The target is a 4'-phosphopantetheinyl transferase family protein from Micromonospora.

Target sequence: MGVAPQELTWHRGRHGKPALTGRWAGLQTSLSYSGDLVAVAVSEGRAVGVDIQHPSPGRDPVPLARRFFHPEEARHVAAGTDLGERAARFTRLWARKEAVVKAAGGRLWPNLAVPVHRGDVVRCADAAGVHRLTDVATPAAFRVAVALAGDAPYAVQSRTGLPEPEPPSAHAP

Starting minibinder: RRRRRRRELRNAALIREYLGPDKDIGVFGKWIGPDPDSDRIDRFALRRLLAFVEESGGRPSPDRVWLLVLRVPRRRRRRLR

Co-folded model of the target and the binder:
């Protein structure tokens, strides 16, 4: 049985996440925007965070990594062989940090130095419990990361639908 | 007293200069105030993801995350000001 287009009712909770109704009530959700892309994720029973981020390869991220990230992460970013690789490394870590903090319901700033470059199970500085991260393969330079509450393994069933038909709610110019 | 807020605002400006001026730096999908376009886009994305779940013959479970990346229209989109 499919989802009728008008059955999705939503309320934004304290963190701005949609709350679904009907047969989907109780699912955990997360959304993230970068440029004209959106990443959207759902899970059952475990808080979820998703982040999508395009790199900025024309600027060196090493000073930002040294300032804000764990020292080993800054070394990892700096070990990239050119600006493109350093941007890719920074962007991956950024997406992982955003995803785990969103899943945990924490604040970004206290957690930027929490290392996410090794190991997938992370404890945020300002939230209880641990979360498991997953990098999601994409066909392009942007990075997508997912985090799920708890340390239990999980699978990510994903699709990158670019381009996709637009919804009817967007009028032609 | 050095305000943590002033430091955080400066830090956010540095990061936005690198990541792009329209990047939301915030953990909670900082939807500041009601934005009809943002709600519509979120609803569109969720509807498409749930269709993907059903199309795949799948169902939500504690050991699986369903994820979709979509292109969304950006015309007349307003970010935080």
């Amino acid at each position: 049985m499919g989802v009728a287009p008008q059955e999705l009712t939503w309320h934004r909770g304290r963190h701005g996440k949609p709350a679904l109704t009907g047969r989907w009530a109780g699912l955990q959700t997360s959304l993230s925007y970068s440029g004209d892309l959106v990443a959207v994720a759902v899970s059952e029973g475990r808080a979820v965070g998703v982040d999508i981020q395009h790199p900025s390869p024309g600027r060196d991220p090493v000073p930002l990594a040294r300032r804000f990230f764990h020292p080993e992460e800054a070394r990892h970013v700096a070990a990239g062989t050119d600006l493109g690789e350093r941007a890719a490394r920074f962007t991956r870590l950024w997406a992982r940090k955003e995803a785990v903090v969103k899943a945990a319901g924490g604040r970004l700033w206290p957690n930027l130095a929490v290392p996410v470059h090794r190991g997938d199970v992370v404890r945020c500085a300002d939230a209880a419990g641990v979360h498991r991260l997953t990098d999601v393969a994409t066909p392009a330079a942007f990075r997508v990361a997912v985090a799920l509450a708890g340390d239990a393994p999980y699978a990510v069933q994903s699709r990158t639908g670019l381009p996709e038909p637009e919804p009817p709610s967007a009028h032609a110019p | 007293r050095r305000r943590r807020r002033r430091r955080e605002l400066r830090n956010a400006a540095l990061i936005r200069e690198y990541l792009g001026p329209d990047k939301d730096i915030g953990v909670f999908g900082k939807w500041i105030g009601p934005d009809p376009d943002s709600d519509r886009i979120d609803r569109f994305a969720l509807r498409r993801l749930l269709a993907f779940v059903e199309e795949s013959g799948g169902r939500p479970s504690p050991d699986r995350v369903w994820l979709l990346v979509l292109r969304v229209p950006r015309r007349r989109r307003r970010r935080l000001r």

All structures and binding outcomes described here come from computation, not measurement.

Step 1 makes N11K and A12K in the binder's first helix, where Asn11 rests against the target's Phe68 and Trp109, and Ala12 against Trp109. The design ranks about the same and is set aside. Both lysines keep those contacts, probably because their hydrocarbon stems can also lie against aromatic rings.

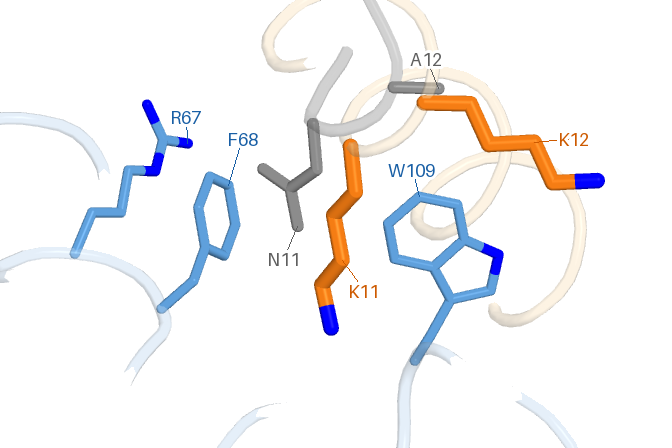
N11K and A12K near the target's Arg67, Phe68 and Trp109, with old side chains in gray, new ones in orange and target residues in blue. Here and below, any dashes link polar atoms that lie close in one sampled model; some don't hold up in repeat predictions, and the text doesn't count them.

Step 2 pairs Y18F with R75H. Binder Tyr18, in the first helix, lies among the target's Ser56, Arg59, Pro61, Leu64 and Phe90, while Arg75 has no lasting contact. Predicted binding is about unchanged, so the starting design remains the running best. Phe18 keeps the same neighbors and His75 stays unengaged, suggesting that the ring at 18 matters more than its hydroxyl.

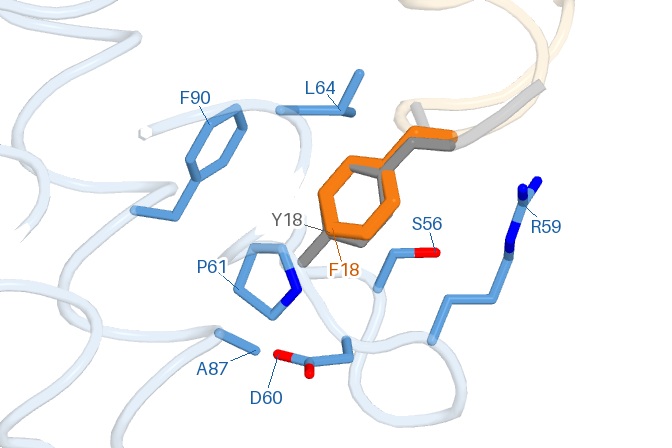
Y18F among target residues including Ser56, Arg59, Pro61, Leu64 and Phe90.

Step 3 changes one residue, L19F. This first-helix leucine touches the target's Gln53 and Trp94. The result is expected to be a stronger binder and becomes the running best. Phe19 also reaches target Phe90, so the larger ring probably fills this aromatic patch better. Nearby, binder Lys23 trades its salt bridge with target Asp51 for one with Glu98 and settles against Trp94.

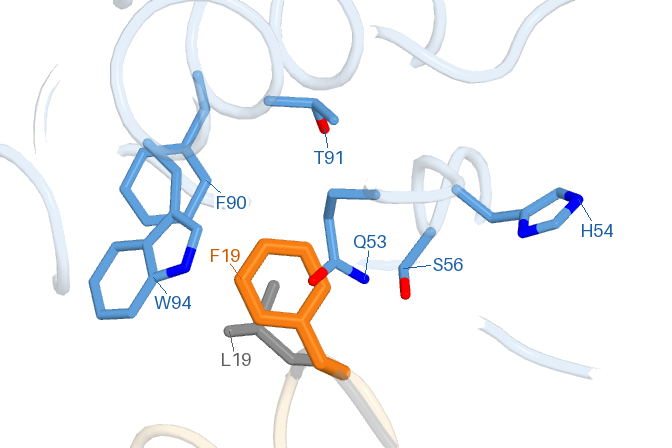
L19F beside the target's Gln53, Phe90 and Trp94.

Step 4 tries S38K and P62S. Binder Ser38, in the second helix, has no steady partner, and the backbone of loop residue Pro62 hydrogen-bonds to target Arg46. The pair is computed to be roughly neutral and is dropped. Ser62 keeps the backbone bond. Lys38 bonds to target Tyr33 but approaches the positive Arg12, and these effects may cancel.

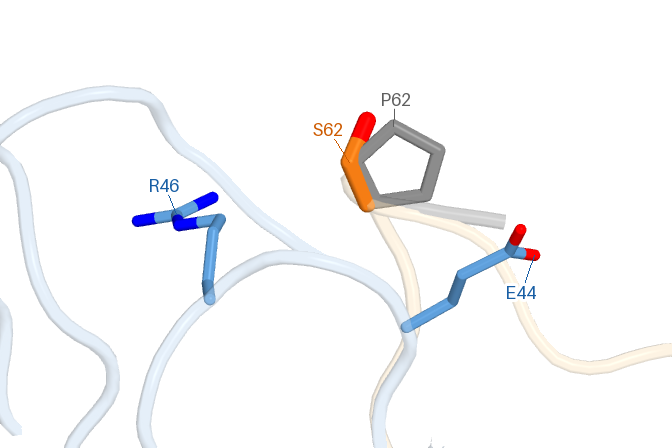
P62S with the target's Glu44 and Arg46.

In step 5 the changes are I15V and S61T. Binder Ile15 sits against the target's Leu64, Phe68, Trp94 and Trp109, and loop residue Ser61 makes a backbone hydrogen bond to Glu44. The model finds binding about as likely as before, and neither change is kept. Val15 retains only the tryptophans, which may be enough, and Thr61 merely grazes Glu44.

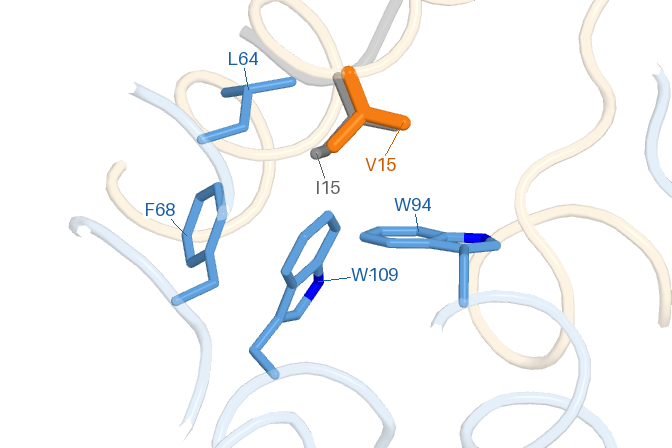
I15V facing the target's Leu64, Phe68, Trp94 and Trp109.

Step 6 introduces I32F in the binder's second strand, at a residue with no regular target contact. The design ranks level with the running best, which stands. Phe32 finds no partner either, so its extra hydrophobic surface apparently goes unused.

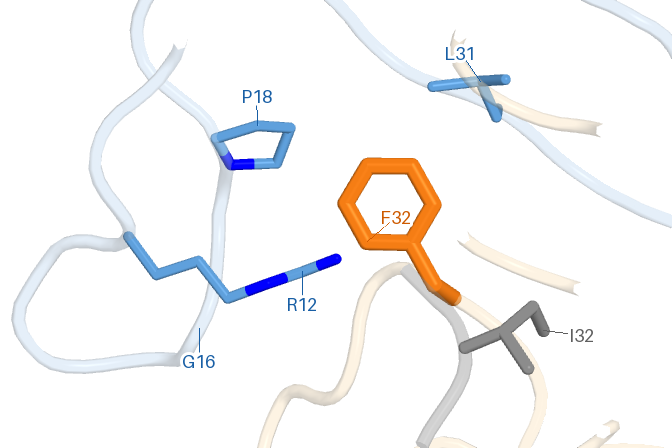
I32F near the target's Arg12, Gly16, Pro18 and Leu31, with the old binder laid onto the new pose.

Step 7 combines G26Q and V69I. Gly26, in the binder's first strand, only brushes the target's Glu98 and Leu108. Val69, in the third strand, touches Leu37, Ala39, Ile52, Phe142 and Thr160 and pairs its backbone with Arg159. This design is more likely to bind, by the model, and both changes are carried forward.

Gln26 hydrogen-bonds to the backbone of target Gly106 and Leu108, lies against Arg107 and Leu108, and bonds through its own backbone to Trp109. Ile69 adds a backbone bond to Gly161 but keeps only Thr160 as a packing partner. An amide suits exposed loop backbone, making glutamine a plausible contributor, though the changes are not tested separately.

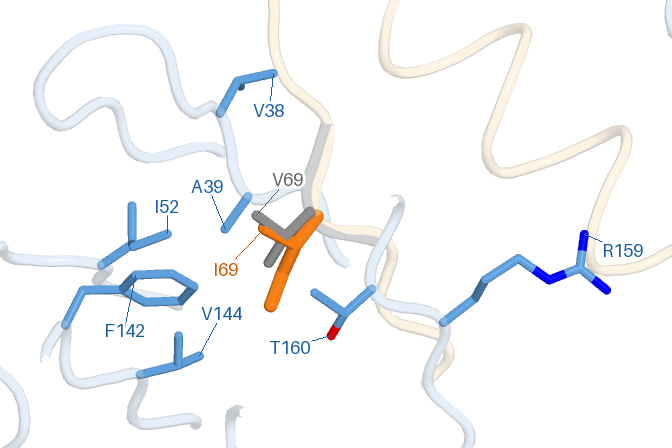
V69I with target residues including Ala39, Ile52, Phe142, Arg159 and Thr160.

Step 8 makes Q26L and D42E. Binder Gln26 holds the target loop just described, while Asp42, in the second helix, forms a salt bridge with target Arg12, bonds to Tyr33 and touches Leu31. A weaker binder is expected, and the pair is discarded. Glu42 preserves those interactions, but Leu26 has no side-chain hydrogen bonds to offer and loses the loop. Binder Ile25 and Trp31 also leave target Leu108, so position 26 is the likelier cause.

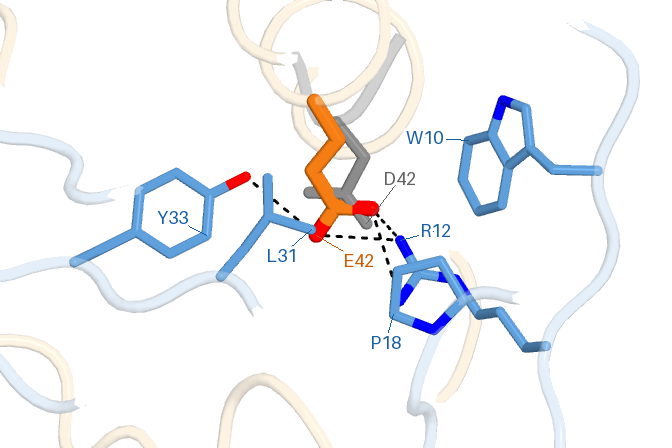
D42E among the target's Trp10, Arg12, Leu31 and Tyr33.

Step 9 brings together S38K, D39E, S61T and R77W. Binder Ser38 skims the target's Arg12 and Tyr33, Asp39 forms a salt bridge with Arg12, Ser61 bonds to Glu44, and Arg77, in the third helix, hardly reaches Tyr33. The combination is computed to be favorable and becomes the running best.

Lys38 now rests on target Tyr33, Glu39 bonds to and lies against Trp10, Thr61 loses the Glu44 bond, and Trp77 covers Tyr33 and Val38. S38K and S61T have already appeared in neutral pairs, so the gain may come from the new contacts at 39 and 77, although neither is isolated.

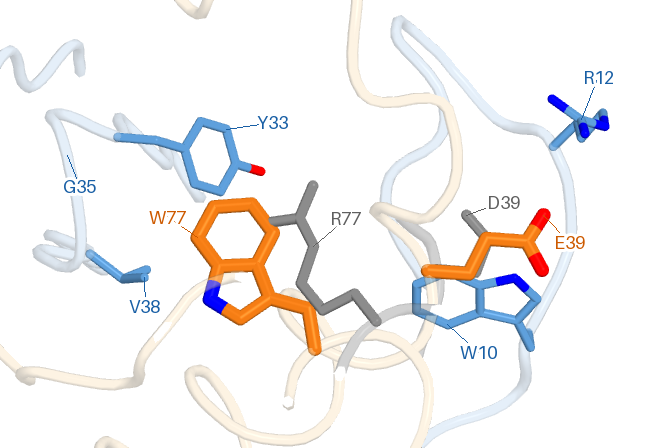
D39E and R77W with the target's Trp10, Arg12, Tyr33 and Val38.

Step 10 applies K23R, L49Y, F52M and L67R. The binder's loop residue Lys23 engages target Gln53, Trp94 and Glu98. In the second helix, Leu49 covers target Val40 through Val42, and Phe52 covers Gln157 through Arg159. Third-strand Leu67 touches Val136, Val156 and Ser158. The design ranks far worse and is rejected.

Arg23 keeps its partners, while Tyr49 retains only target Val42 and Met52 shifts to Arg159 and Thr160. Arg67 stays in place but sets a charge against valines. That mismatch and the poorer fit at 49 are plausible causes.

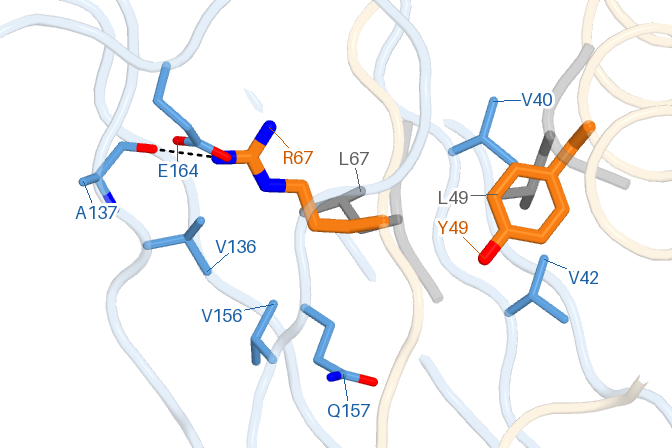
L67R and L49Y with target residues including Val40, Val42, Val136 and Val156.

Step 11 tests R10Q and K38R. Binder Arg10, in the first helix, lies near the like-charged target Arg67, and Lys38 leans on Tyr33. Computed binding hardly moves, and the running best is retained. Gln10 removes the charge pairing without finding a partner and Arg38 stays on Tyr33, suggesting that the repulsion costs little.

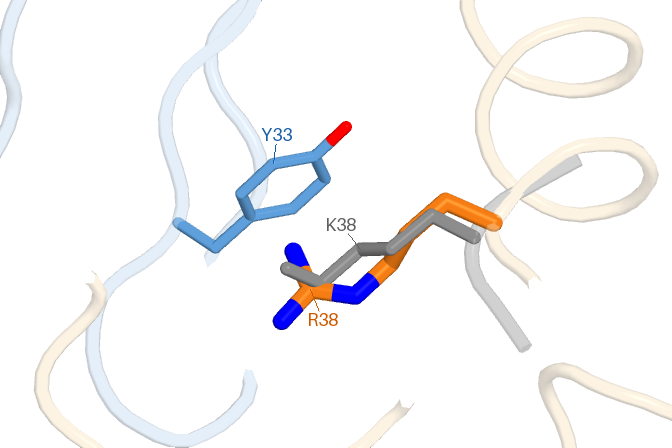
K38R against the target's Tyr33.

Step 12 makes L14M, K23L, F52L and R74A. Binder Leu14 touches target Arg67, Lys23 bonds to Gln53 and Glu98, Phe52 spans Gln157 through Arg159, and third-helix Arg74 bonds to Gly35 and Asp36. By the model, the result is less likely to bind, so it is not kept. Met14 gains target Leu64 and Phe68, but Leu23 loses its polar bonds, Leu52 keeps only Arg159, and Ala74 disengages. Together these losses probably outweigh the gain.

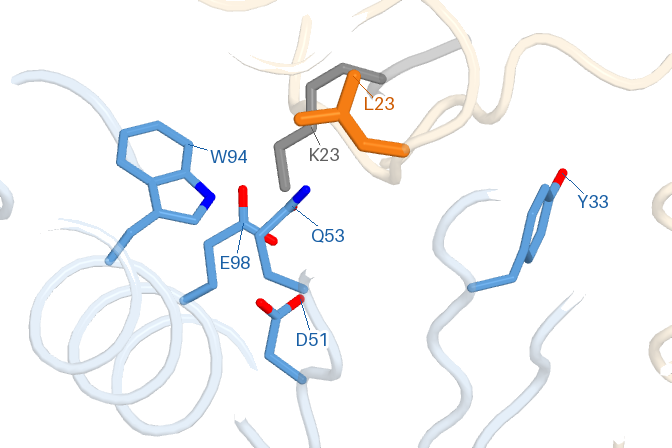
K23L near the target's Tyr33, Asp51, Gln53, Trp94 and Glu98.

Step 13 consists of I15E, I25Q, R48G and V65T. Binder Ile15 and first-strand Ile25 share the target's Trp94 and Trp109, Arg48 has no stable contact, and third-strand Val65 meets Val146, Leu148 and Tyr154. This design is expected to be a much weaker binder and is abandoned.

Glu15 forms a salt bridge with target Arg67 but leaves both tryptophans, and Gln25 loses contact altogether. Thr65 keeps its strand pairing and bonds to the Val42 backbone. Putting polar groups on hydrophobic surfaces probably hurts, and Gly48, still unengaged, may loosen the binder's second helix.

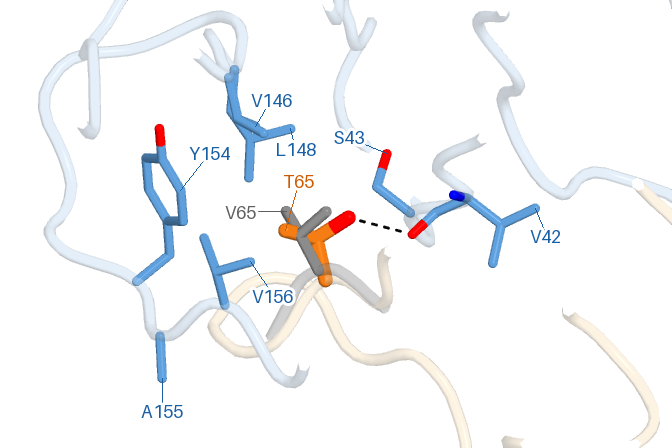
V65T among target residues including Val42, Val146, Leu148 and Tyr154.

Step 14 tries E8Y, K23E, L49I and P60H. In the binder, first-helix Glu8 forms a salt bridge with target Arg107 and touches Trp109, Lys23 pairs with Glu98, Leu49 covers Val40 through Val42, and loop residue Pro60 meets Leu27 and Ser43. The set is computed to be unfavorable, leaving the running best in place. Ile49 keeps its contacts, but Tyr8 retains only Trp109 and His60 detaches. Glu23 moves to target Ser34 and His54, perhaps repelled by Glu98. The lost salt bridges may explain part of the decline.

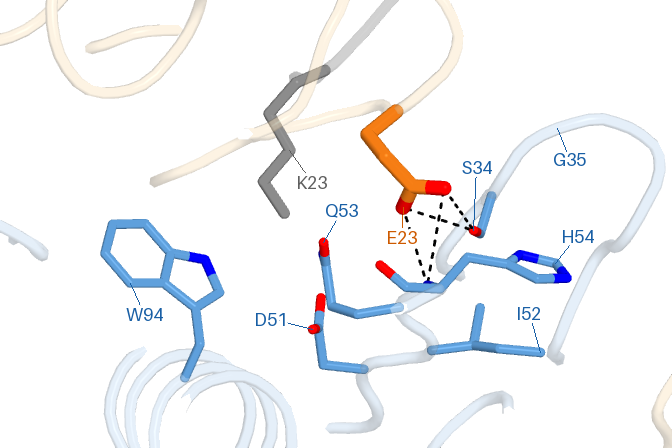
K23E with target residues including Ser34, Asp51, Gln53, His54 and Trp94.

Step 15 makes I15V alone, at the binder residue touching target Leu64, Phe68, Trp94 and Trp109. It ranks about the same and is not adopted. Val15 gives up Leu64 but holds the aromatic residues, so a slightly smaller hydrophobic side chain seems sufficient.

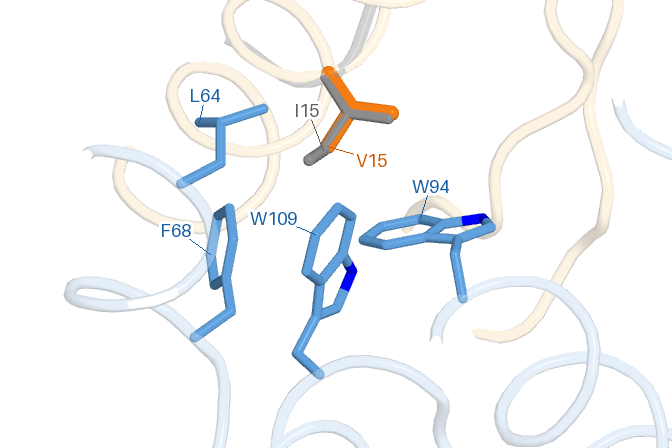
I15V beside the target's Leu64, Phe68, Trp94 and Trp109.

Step 16 pairs K38R with T61S. Binder Lys38 rests on target Tyr33, and Thr61 is at the fringe of Glu44. Expected binding is similar, and the running best stands. Arg38 keeps Tyr33 and Ser61 restores the backbone bond to Glu44, suggesting that both positions tolerate conservative swaps.

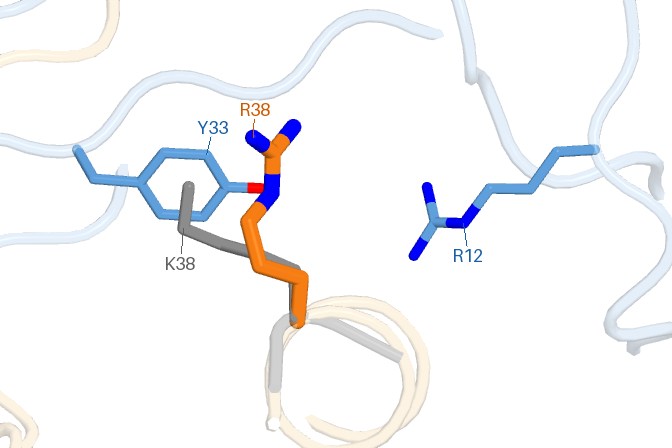
K38R near the target's Arg12 and Tyr33.

The best design overall is that of step 9, carrying L19F, G26Q, S38K, D39E, S61T, V69I and R77W. It ranks far better than the start, and its interface is predicted with confidence.

Final sequence: RRRRRRRELRNAALIREYFGPDKDIQVFGKWIGPDPDKERIDRFALRRLLAFVEESGGRPTPDRVWLLILRVPRRRWRRLR

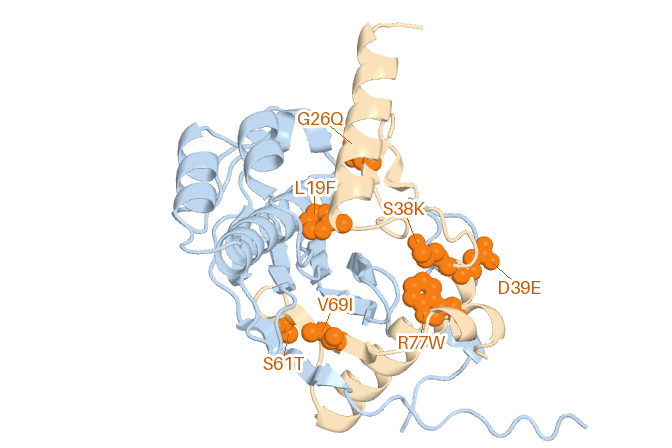
The whole final complex, with the target in pale blue, the binder in pale orange and side chains that differ from the start as orange spheres.

For this target, the predictions favor hydrophobic cover over Phe68, Phe90, Trp94 and Trp109: isoleucine or valine at binder position 15, an aromatic ring at 18, phenylalanine at 19 and isoleucine at 25. Only Phe19 is shown to help on its own. They also favor a third strand paired with the target's backbone, with nonpolar residues at binder positions 65 and 67, and leucine at 49 and phenylalanine at 52 in the second helix.

Around these surfaces, the favored binder has Gln26 bonding to the loop at target Gly106 and Leu108, Lys23 facing Glu98, Glu39 at Trp10, and Trp77 over Tyr33 and Val38. On the evidence of combined changes, the predictions argue against charged or polar residues at binder positions 15, 25 and 67, tyrosine at 49, leucine at 26, and removing the positive charge at 23.